Target, a DUF4440 domain-containing protein from Priestia: MNQARVIEYEEMLRSAMLSNNVELLEELLSDELIFVNHLGQWVSKEQDINAHRSKSLDIAGIEVLEQEIKLFQELAVTVTKIALNGSLATGESIGGEYSYTRVWKDVEGKLKVVSCHCSSSV

Starting minibinder, 87 residues: SRRQQILRAVIAVLQRFAARVRDPAQRRALEKLIAIAEEAAADEENDDEDEGKLLKDAVAGVFYFAYPPPFSANAFEREVEEELERQ

Predicted starting complex, target first:
Amino acid sequence: MNQARVIEYEEMLRSAMLSNNVELLEELLSDELIFVNHLGQWVSKEQDINAHRSKSLDIAGIEVLEQEIKLFQELAVTVTKIALNGSLATGESIGGEYSYTRVWKDVEGKLKVVSCHCSSSV
Amino acid sequence: SRRQQILRAVIAVLQRFAARVRDPAQRRALEKLIAIAEEAAADEENDDEDEGKLLKDAVAGVFYFAYPPPFSANAFEREVEEELERQ
């Protein structure tokens, strides 16, 4: 595992979110994913995939503002700060800055997110 | 049909949530979700259960992105299951 590979996987995840690519999300997220969203809700992989499949949130843009990466043997920890804009299924516009802490694990030569915590920027 | 059972359960739960919401903007958003579900339910000849589940999931997803406690996707999904058991 190296920094360039982790950056590549972070970009694949961003692309999958932008395009609601549920097949790629299935590959990038561990079945054992622990995810806490920006509202403090615990979210399962299935719930996250369902939100994308159903297009509850139509993401128009995700801009990476800052990114930190720490490498450990089979794990990488990233903090990715983004600016997001989009709309809800209600038609309401949403946007803001969010910081995602992710733990990526090397699983048989592929990286998967095993933990994710999101907070809104103050 | 099962689709119609799901849609009616979603509507019933959303109506209960809307009655409890004090913030006018949140209430208006819930009323928009109710209108979407009612429009789907008006197609009574449609028996596609998977479409009904997708709409339920879309509503749950809005709670993940927009609504803090006490209104949560988990609470919404639990109440829909309870409503389906009553039908």

The site spans the target's strand and loop residues from N37 to V43, a helix running through Q47 and S54, the stretch from K55 to L57, and a patch around L88 and T90. The binder meets it mainly with helix 3, where A58, F63, Y64 and F65 make backbone hydrogen bonds and the F65 ring lies against target A51, L57 and L88. On the flanks, L33 in helix 2 rests on target T90, and N74 and E77 in helix 4 hydrogen-bond to target Q47.

All structures here are predictions, and every shift in binding is a model's assessment of them rather than a measurement. Each variant is built on the best design so far, called the reference, and compared with it. Residues belong to the binder unless marked as the target's.

With Y64N, in helix 3, computed binding goes up. The tyrosine leans on target V43; asparagine gives that up but keeps the backbone hydrogen bond to target N37, and D57 gains a backbone hydrogen bond to target S56. A small polar side chain may let the helix settle better than a bulky ring does. This variant becomes the reference.

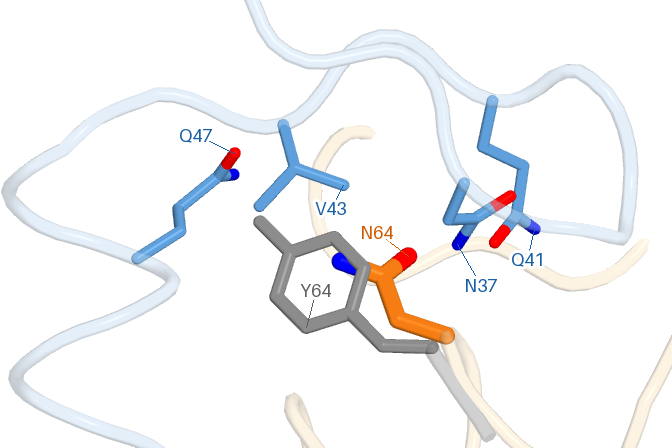
Y64N beside target N37, Q41, V43 and Q47, with the old side chain in gray, the new one in orange and target residues in blue. Dashes in these pictures mark polar contacts in a single prediction; a bond that most other predictions lack is treated as absent in the text.

A58K, earlier in the same helix, ranks higher and is carried forward. Lysine keeps alanine's backbone hydrogen bonds to target S54 and S56 and reaches across to target A89, although D57 loses its bond to target S56. No salt bridge appears, so the benefit may come from lysine's long, flexible stem.

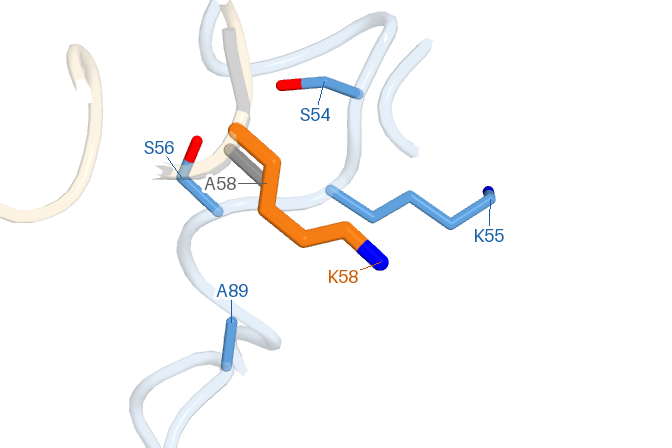
A58K with target S54, K55, S56 and A89.

Combining D57Y, N64H and F65L sends computed binding down. Y57 sits against target N50 as the aspartate does, and H64 adds a hydrogen bond to target Q41 and contact with target V43. L65 stays on target L57 and L88 and picks up target S56, but lacks the ring's packing with target H38 and I94. F71 also loses a backbone hydrogen bond to target Q41. A less well filled pocket at 65 is a plausible cause, though the changes are not separated.

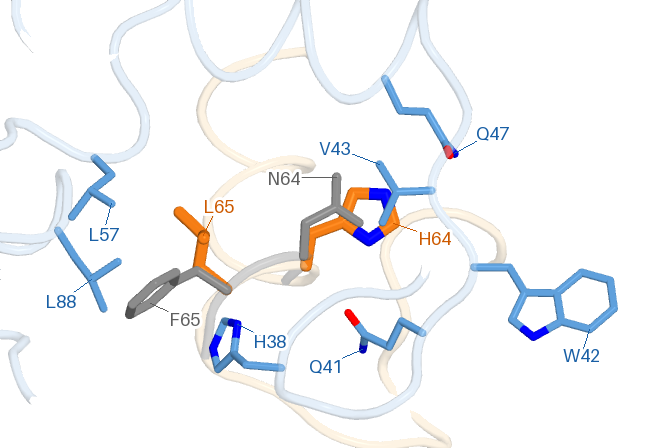
F65L and N64H among target H38, Q41, V43, L57 and L88.

Y67L, in the loop after helix 3, ranks lower. Either residue makes the same backbone hydrogen bond to target Q41, so the contacts do not explain the drop. The reference keeps its tyrosine.

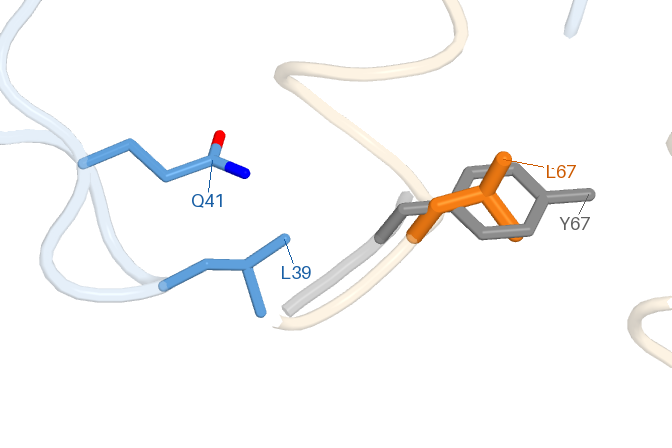
Y67L next to target L39 and Q41.

When L54Y and F65V are made together in helix 3, computed binding goes down sharply. Y54 gains a hydrogen bond to the backbone of target S54 but gives up leucine's contact with target R53. The short valine still reaches target L57 and L88 but no longer lies against target H38 or I94. Both changes remove packing, and valine is also a poor helix former, so either could be responsible.

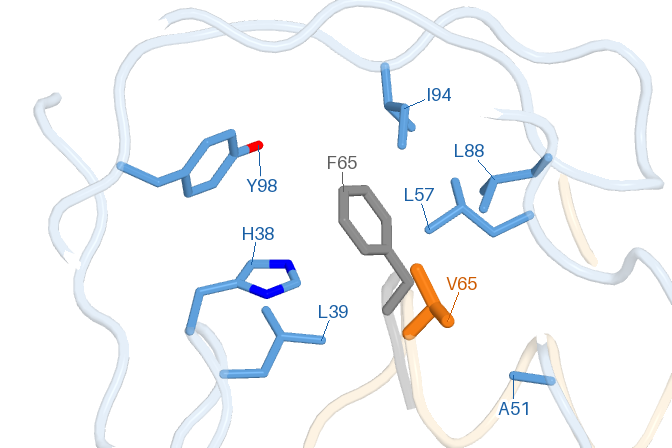
F65V surrounded by target H38, L57, L88, I94 and Y98.

The variant with I36L, K58A and E77L ranks far lower. Returning to alanine at 58 removes the reach to target A89. L36 in helix 2 loses a faint contact with that same residue, and L77 in helix 4 loses one with target Q47. The earlier comparison of alanine with lysine suggests that position 58 accounts for some of the loss, but the share of the other changes is unknown.

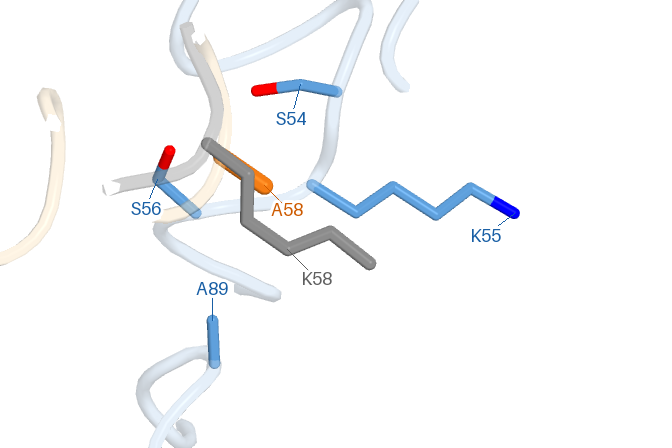
K58A with target S54, K55, S56 and A89.

Pairing K58S with G61I takes computed binding a long way down. The model cannot place this binder reliably, so there are no new contacts to read. In the reference, G61 in helix 3 just grazes target A51 and S56, and a branched side chain there may hold the helix off the surface. Serine is also probably too short to replace lysine's contact with target A89.

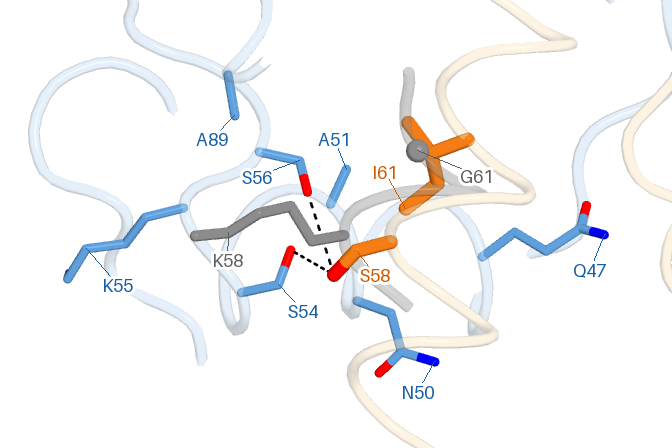
K58S and G61I near target A51, S54, S56 and A89.

K58Y on its own ranks far lower. The ring lies against target S54, K55, S56 and A89, while K32 gains a hydrogen bond to the backbone of target T90 and F65 reaches target Y98. In exchange, position 58 loses its backbone hydrogen bond to target S54, L54 leaves target R53, and F71 loses its bond to target Q41. The rigid ring seems to shift the binder in a way that the added contacts do not repay.

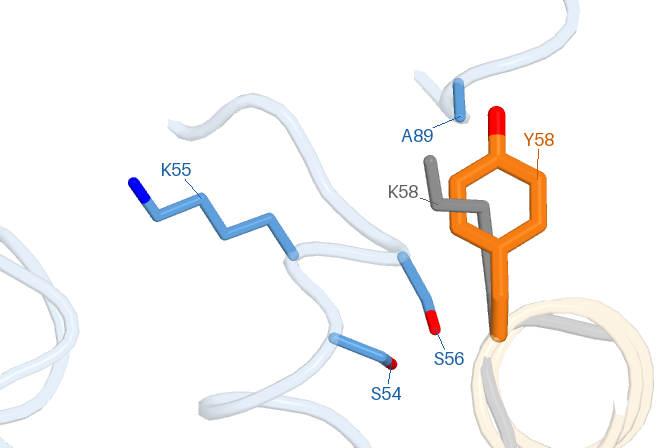
K58Y with target S54, K55, S56 and A89.

Computed binding goes down with N64K. Lysine keeps the backbone hydrogen bond to target N37, touches target V43 and forms a salt bridge with target D48, while F71 loses its bond to target Q41. Exposed salt bridges often bring little net benefit, because both charges are already well solvated. Like the tyrosine comparison, this suggests that position 64 suits a compact residue.

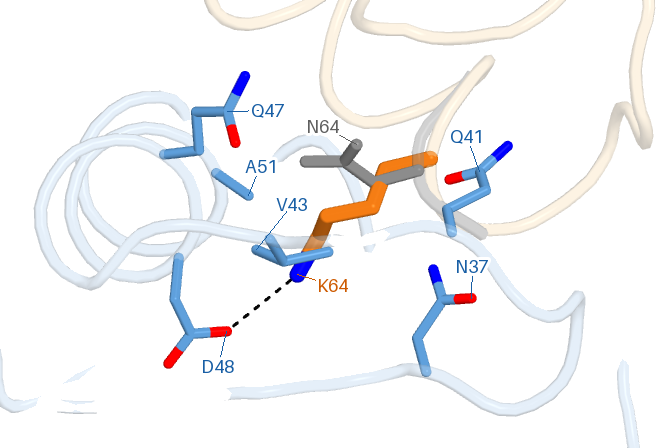
N64K beside target N37, Q41, V43 and D48.

D57Y together with G61W ranks far lower. No dependable bound arrangement emerges, so the fate of the contact between position 57 and target N50 is unknown. Tryptophan puts a very large side chain where glycine has none, close to target A51 and S56. Crowding would fit both this variant and the one containing G61I, although neither changes position 61 alone.

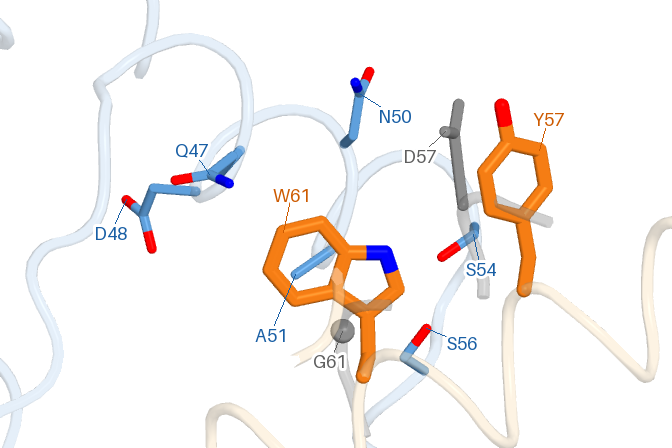
G61W and D57Y near target N50, A51, S54 and S56.

After the single change L54T, computed binding goes down steeply. The leucine rests on target R53 and S54, whereas the threonine variant cannot be positioned with any certainty. Threonine is shorter, more polar and less favorable in a helix, so it may weaken both that packing and this part of helix 3.

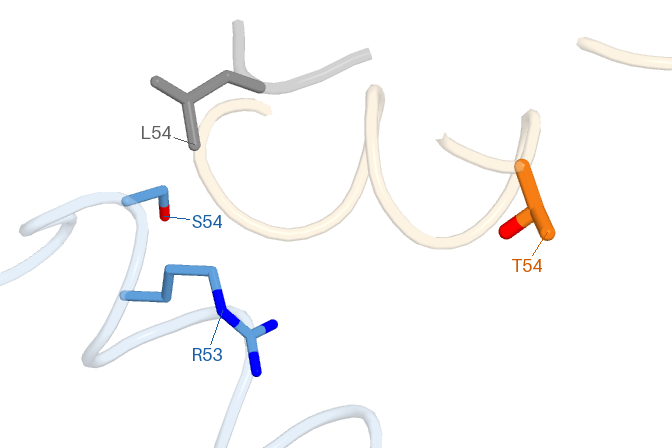
L54T laid onto the earlier design's pose, beside target R53 and S54.

A66I, at the end of helix 3, ranks lower. Alanine only skims target L39 and L88, and isoleucine makes fuller contact with the latter. That added contact does not account for the result, though a branched residue may fit poorly here.

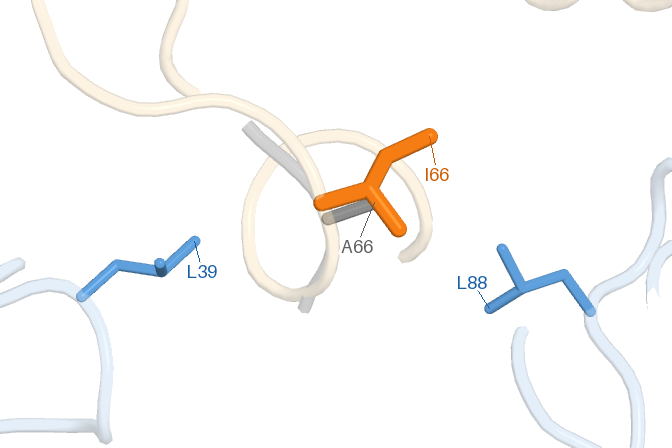
A66I next to target L39 and L88.

With L54D, K58L and Y67L, computed binding goes down by a large margin. Aspartate at 54 has no lasting contact with the target. L58 still reaches target A89 but loses both the packing and the backbone hydrogen bond at target S54, and L67 keeps its bond to target Q41. Elsewhere, D57 leaves target N50 and F65 leaves target L88, as I36 meets target T90 and P68 meets target L39. The pattern suggests a loosened hold on the target's helix, without singling out one change.

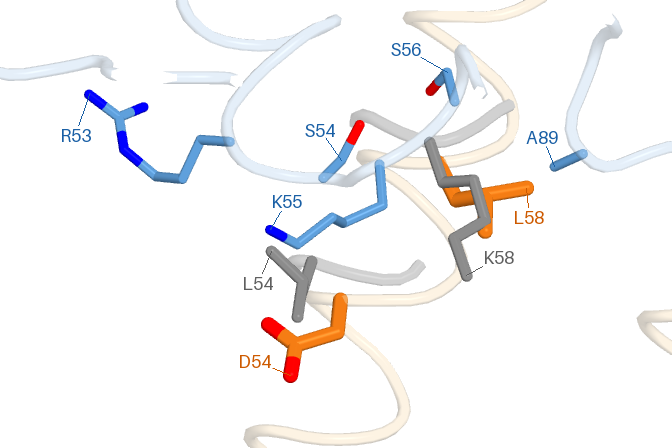
K58L and L54D with target R53, S54, S56 and A89.

A29I and I36M, both in helix 2, together rank higher and pass into the reference. Alanine at 29 hardly reaches target T90, whereas isoleucine settles against target L88 and E92. M36 only brushes target A89 and T90, and F65 gains contact with target L84. Broader nonpolar cover around target L88 is a likely explanation, though a contribution from the methionine cannot be excluded.

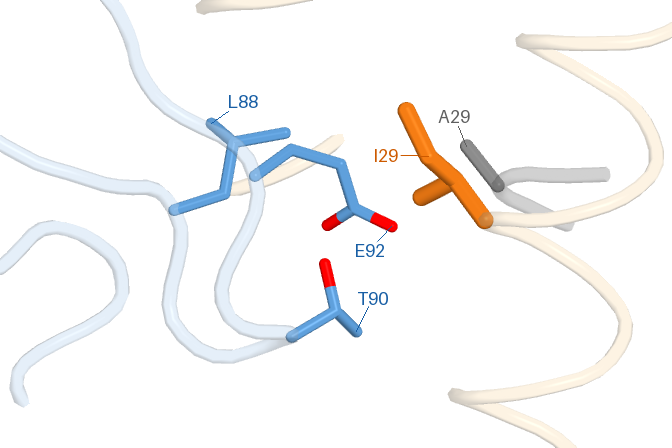
A29I beside target L88, T90 and E92.

D57Y with A66F leaves computed binding about level. Y57 keeps the contact with target N50. F66 trades the packing that alanine now has with target L88 for a backbone hydrogen bond to target Q41. Among other shifts, F63 also bonds to target Q41, while I29 leaves target L88, and K58 and F65 lose backbone hydrogen bonds to target S56 and H38 respectively. Gains and losses appear to cancel, and the reference is unchanged.

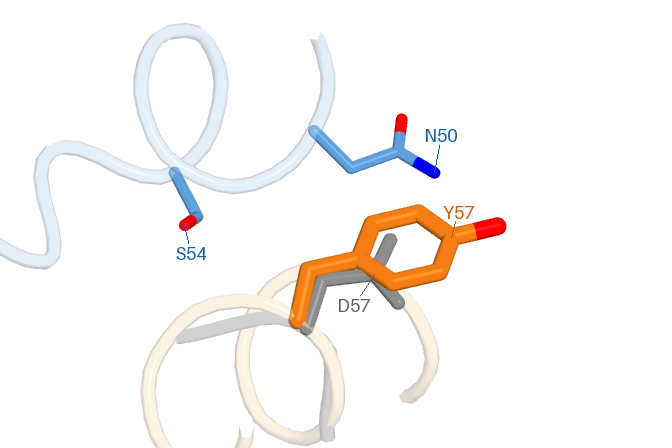
D57Y next to target N50 and S54.

For F63L plus Y67L, computed binding goes up, and both are kept. Position 63 in helix 3 stays in marginal contact with target Q41, and position 67 keeps its backbone hydrogen bond to that residue. The gains appear nearby, where N64 adds a hydrogen bond to target N37 and F65 reaches target Y98. Since Y67L alone ranks lower on an earlier reference, the benefit may come from F63L or from the combination, perhaps through a small adjustment of the helix.

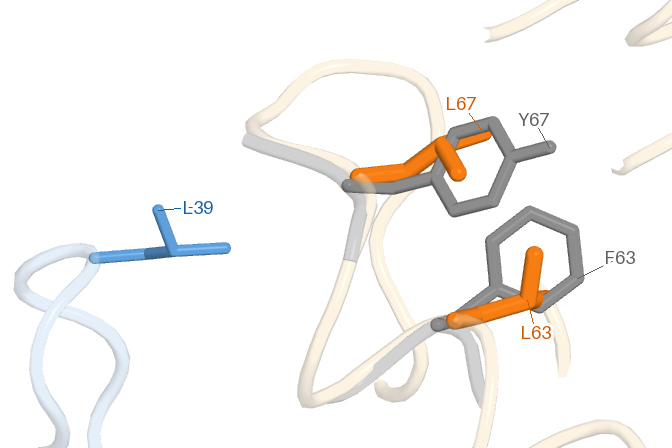
Y67L and F63L with target L39.

The variant carrying F65Y, L67Y and A73M ranks higher and becomes the reference. Y65 keeps the ring against target H38, L57, L88 and I94, loses target L84, and replaces packing against target Y98 with a hydrogen bond. In helix 4, where alanine scarcely meets target Q41, methionine extends onto target V43 and Q47. The restored Y67 makes the same backbone hydrogen bond as leucine. A hydroxyl with a partner and a new patch of packing could both help, but the effects of the three changes cannot be told apart.

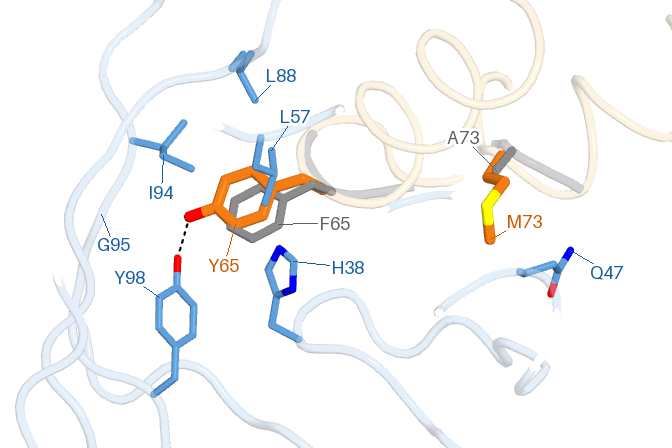
F65Y and A73M among target H38, Q47, L57, L88, I94 and Y98.

L33F, D57E and Y67W together bring computed binding down. F33 stays on target T90, and E57 keeps aspartate's contacts with target N50 and S54. W67 loses the backbone hydrogen bond to target Q41 and only glances off target L39, while I29 and Y65 both part from target L88. One or both of the larger rings may push the binder away from that patch.

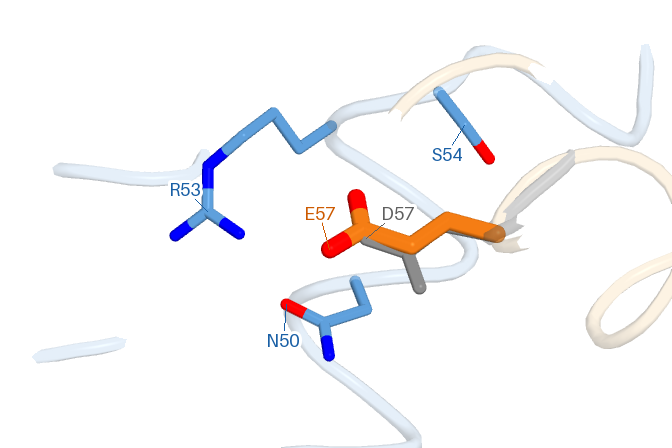
D57E beside target N50, R53 and S54.

D57N ranks about the same and is not carried forward. Asparagine stays against target N50 but loses the backbone hydrogen bond to target S54. L54 gains such a bond, and K58 moves its own from target S54 to target S56 while losing its packing there. The negative charge at 57 therefore seems to matter little.

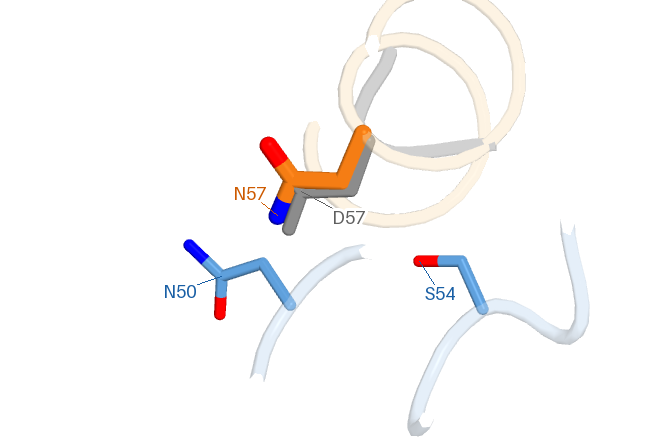
D57N next to target N50 and S54.

The best design overall carries A29I, I36M, A58K, F63L, Y64N, F65Y and A73M. It ranks far higher than the start, and its interface is predicted with confidence.

Its sequence is: SRRQQILRAVIAVLQRFAARVRDPAQRRILEKLIAMAEEAAADEENDDEDEGKLLKDKVAGVLNYAYPPPFSMNAFEREVEEELERQ

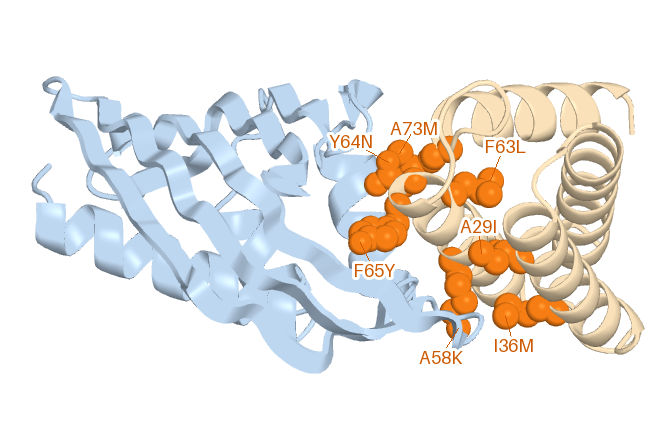
The whole final complex, with the target in pale blue, the binder in pale orange and side chains that differ from the start as orange spheres.

Against this target, the predictions favor a closely seated helix 3 with an aromatic residue at 65. Tyrosine there lies among target H38, L57, L88 and I94 and hydrogen-bonds to target Y98. Along the same helix they favor leucine at 54 against target R53 and S54, a flexible lysine at 58 reaching target A89, and a compact asparagine at 64 bonded to target N37. Positions 61 and 66 do best as glycine and alanine, and the loop at 67 is best left able to make its backbone hydrogen bond to target Q41. Position 57 is comparatively tolerant.

On the flanks, the higher-ranked designs have nonpolar side chains long enough to reach the target, with I29 on target L88 and E92, and M73 on target V43 and Q47, though each arrives with other changes. Polar contacts complete the modelled interface, with K32 forming a salt bridge to target E92, and N74 and E77 bonding to target Q47.

The predictions disfavor a short polar residue at 54, tyrosine at 58, long or bulky residues at 64 and isoleucine at 66. On the evidence of combined changes, they also disfavor bulk at 61, smaller aliphatic residues at 65 and tryptophan at 67. Added contacts tend to raise computed binding only when helix 3 keeps its fit against the target.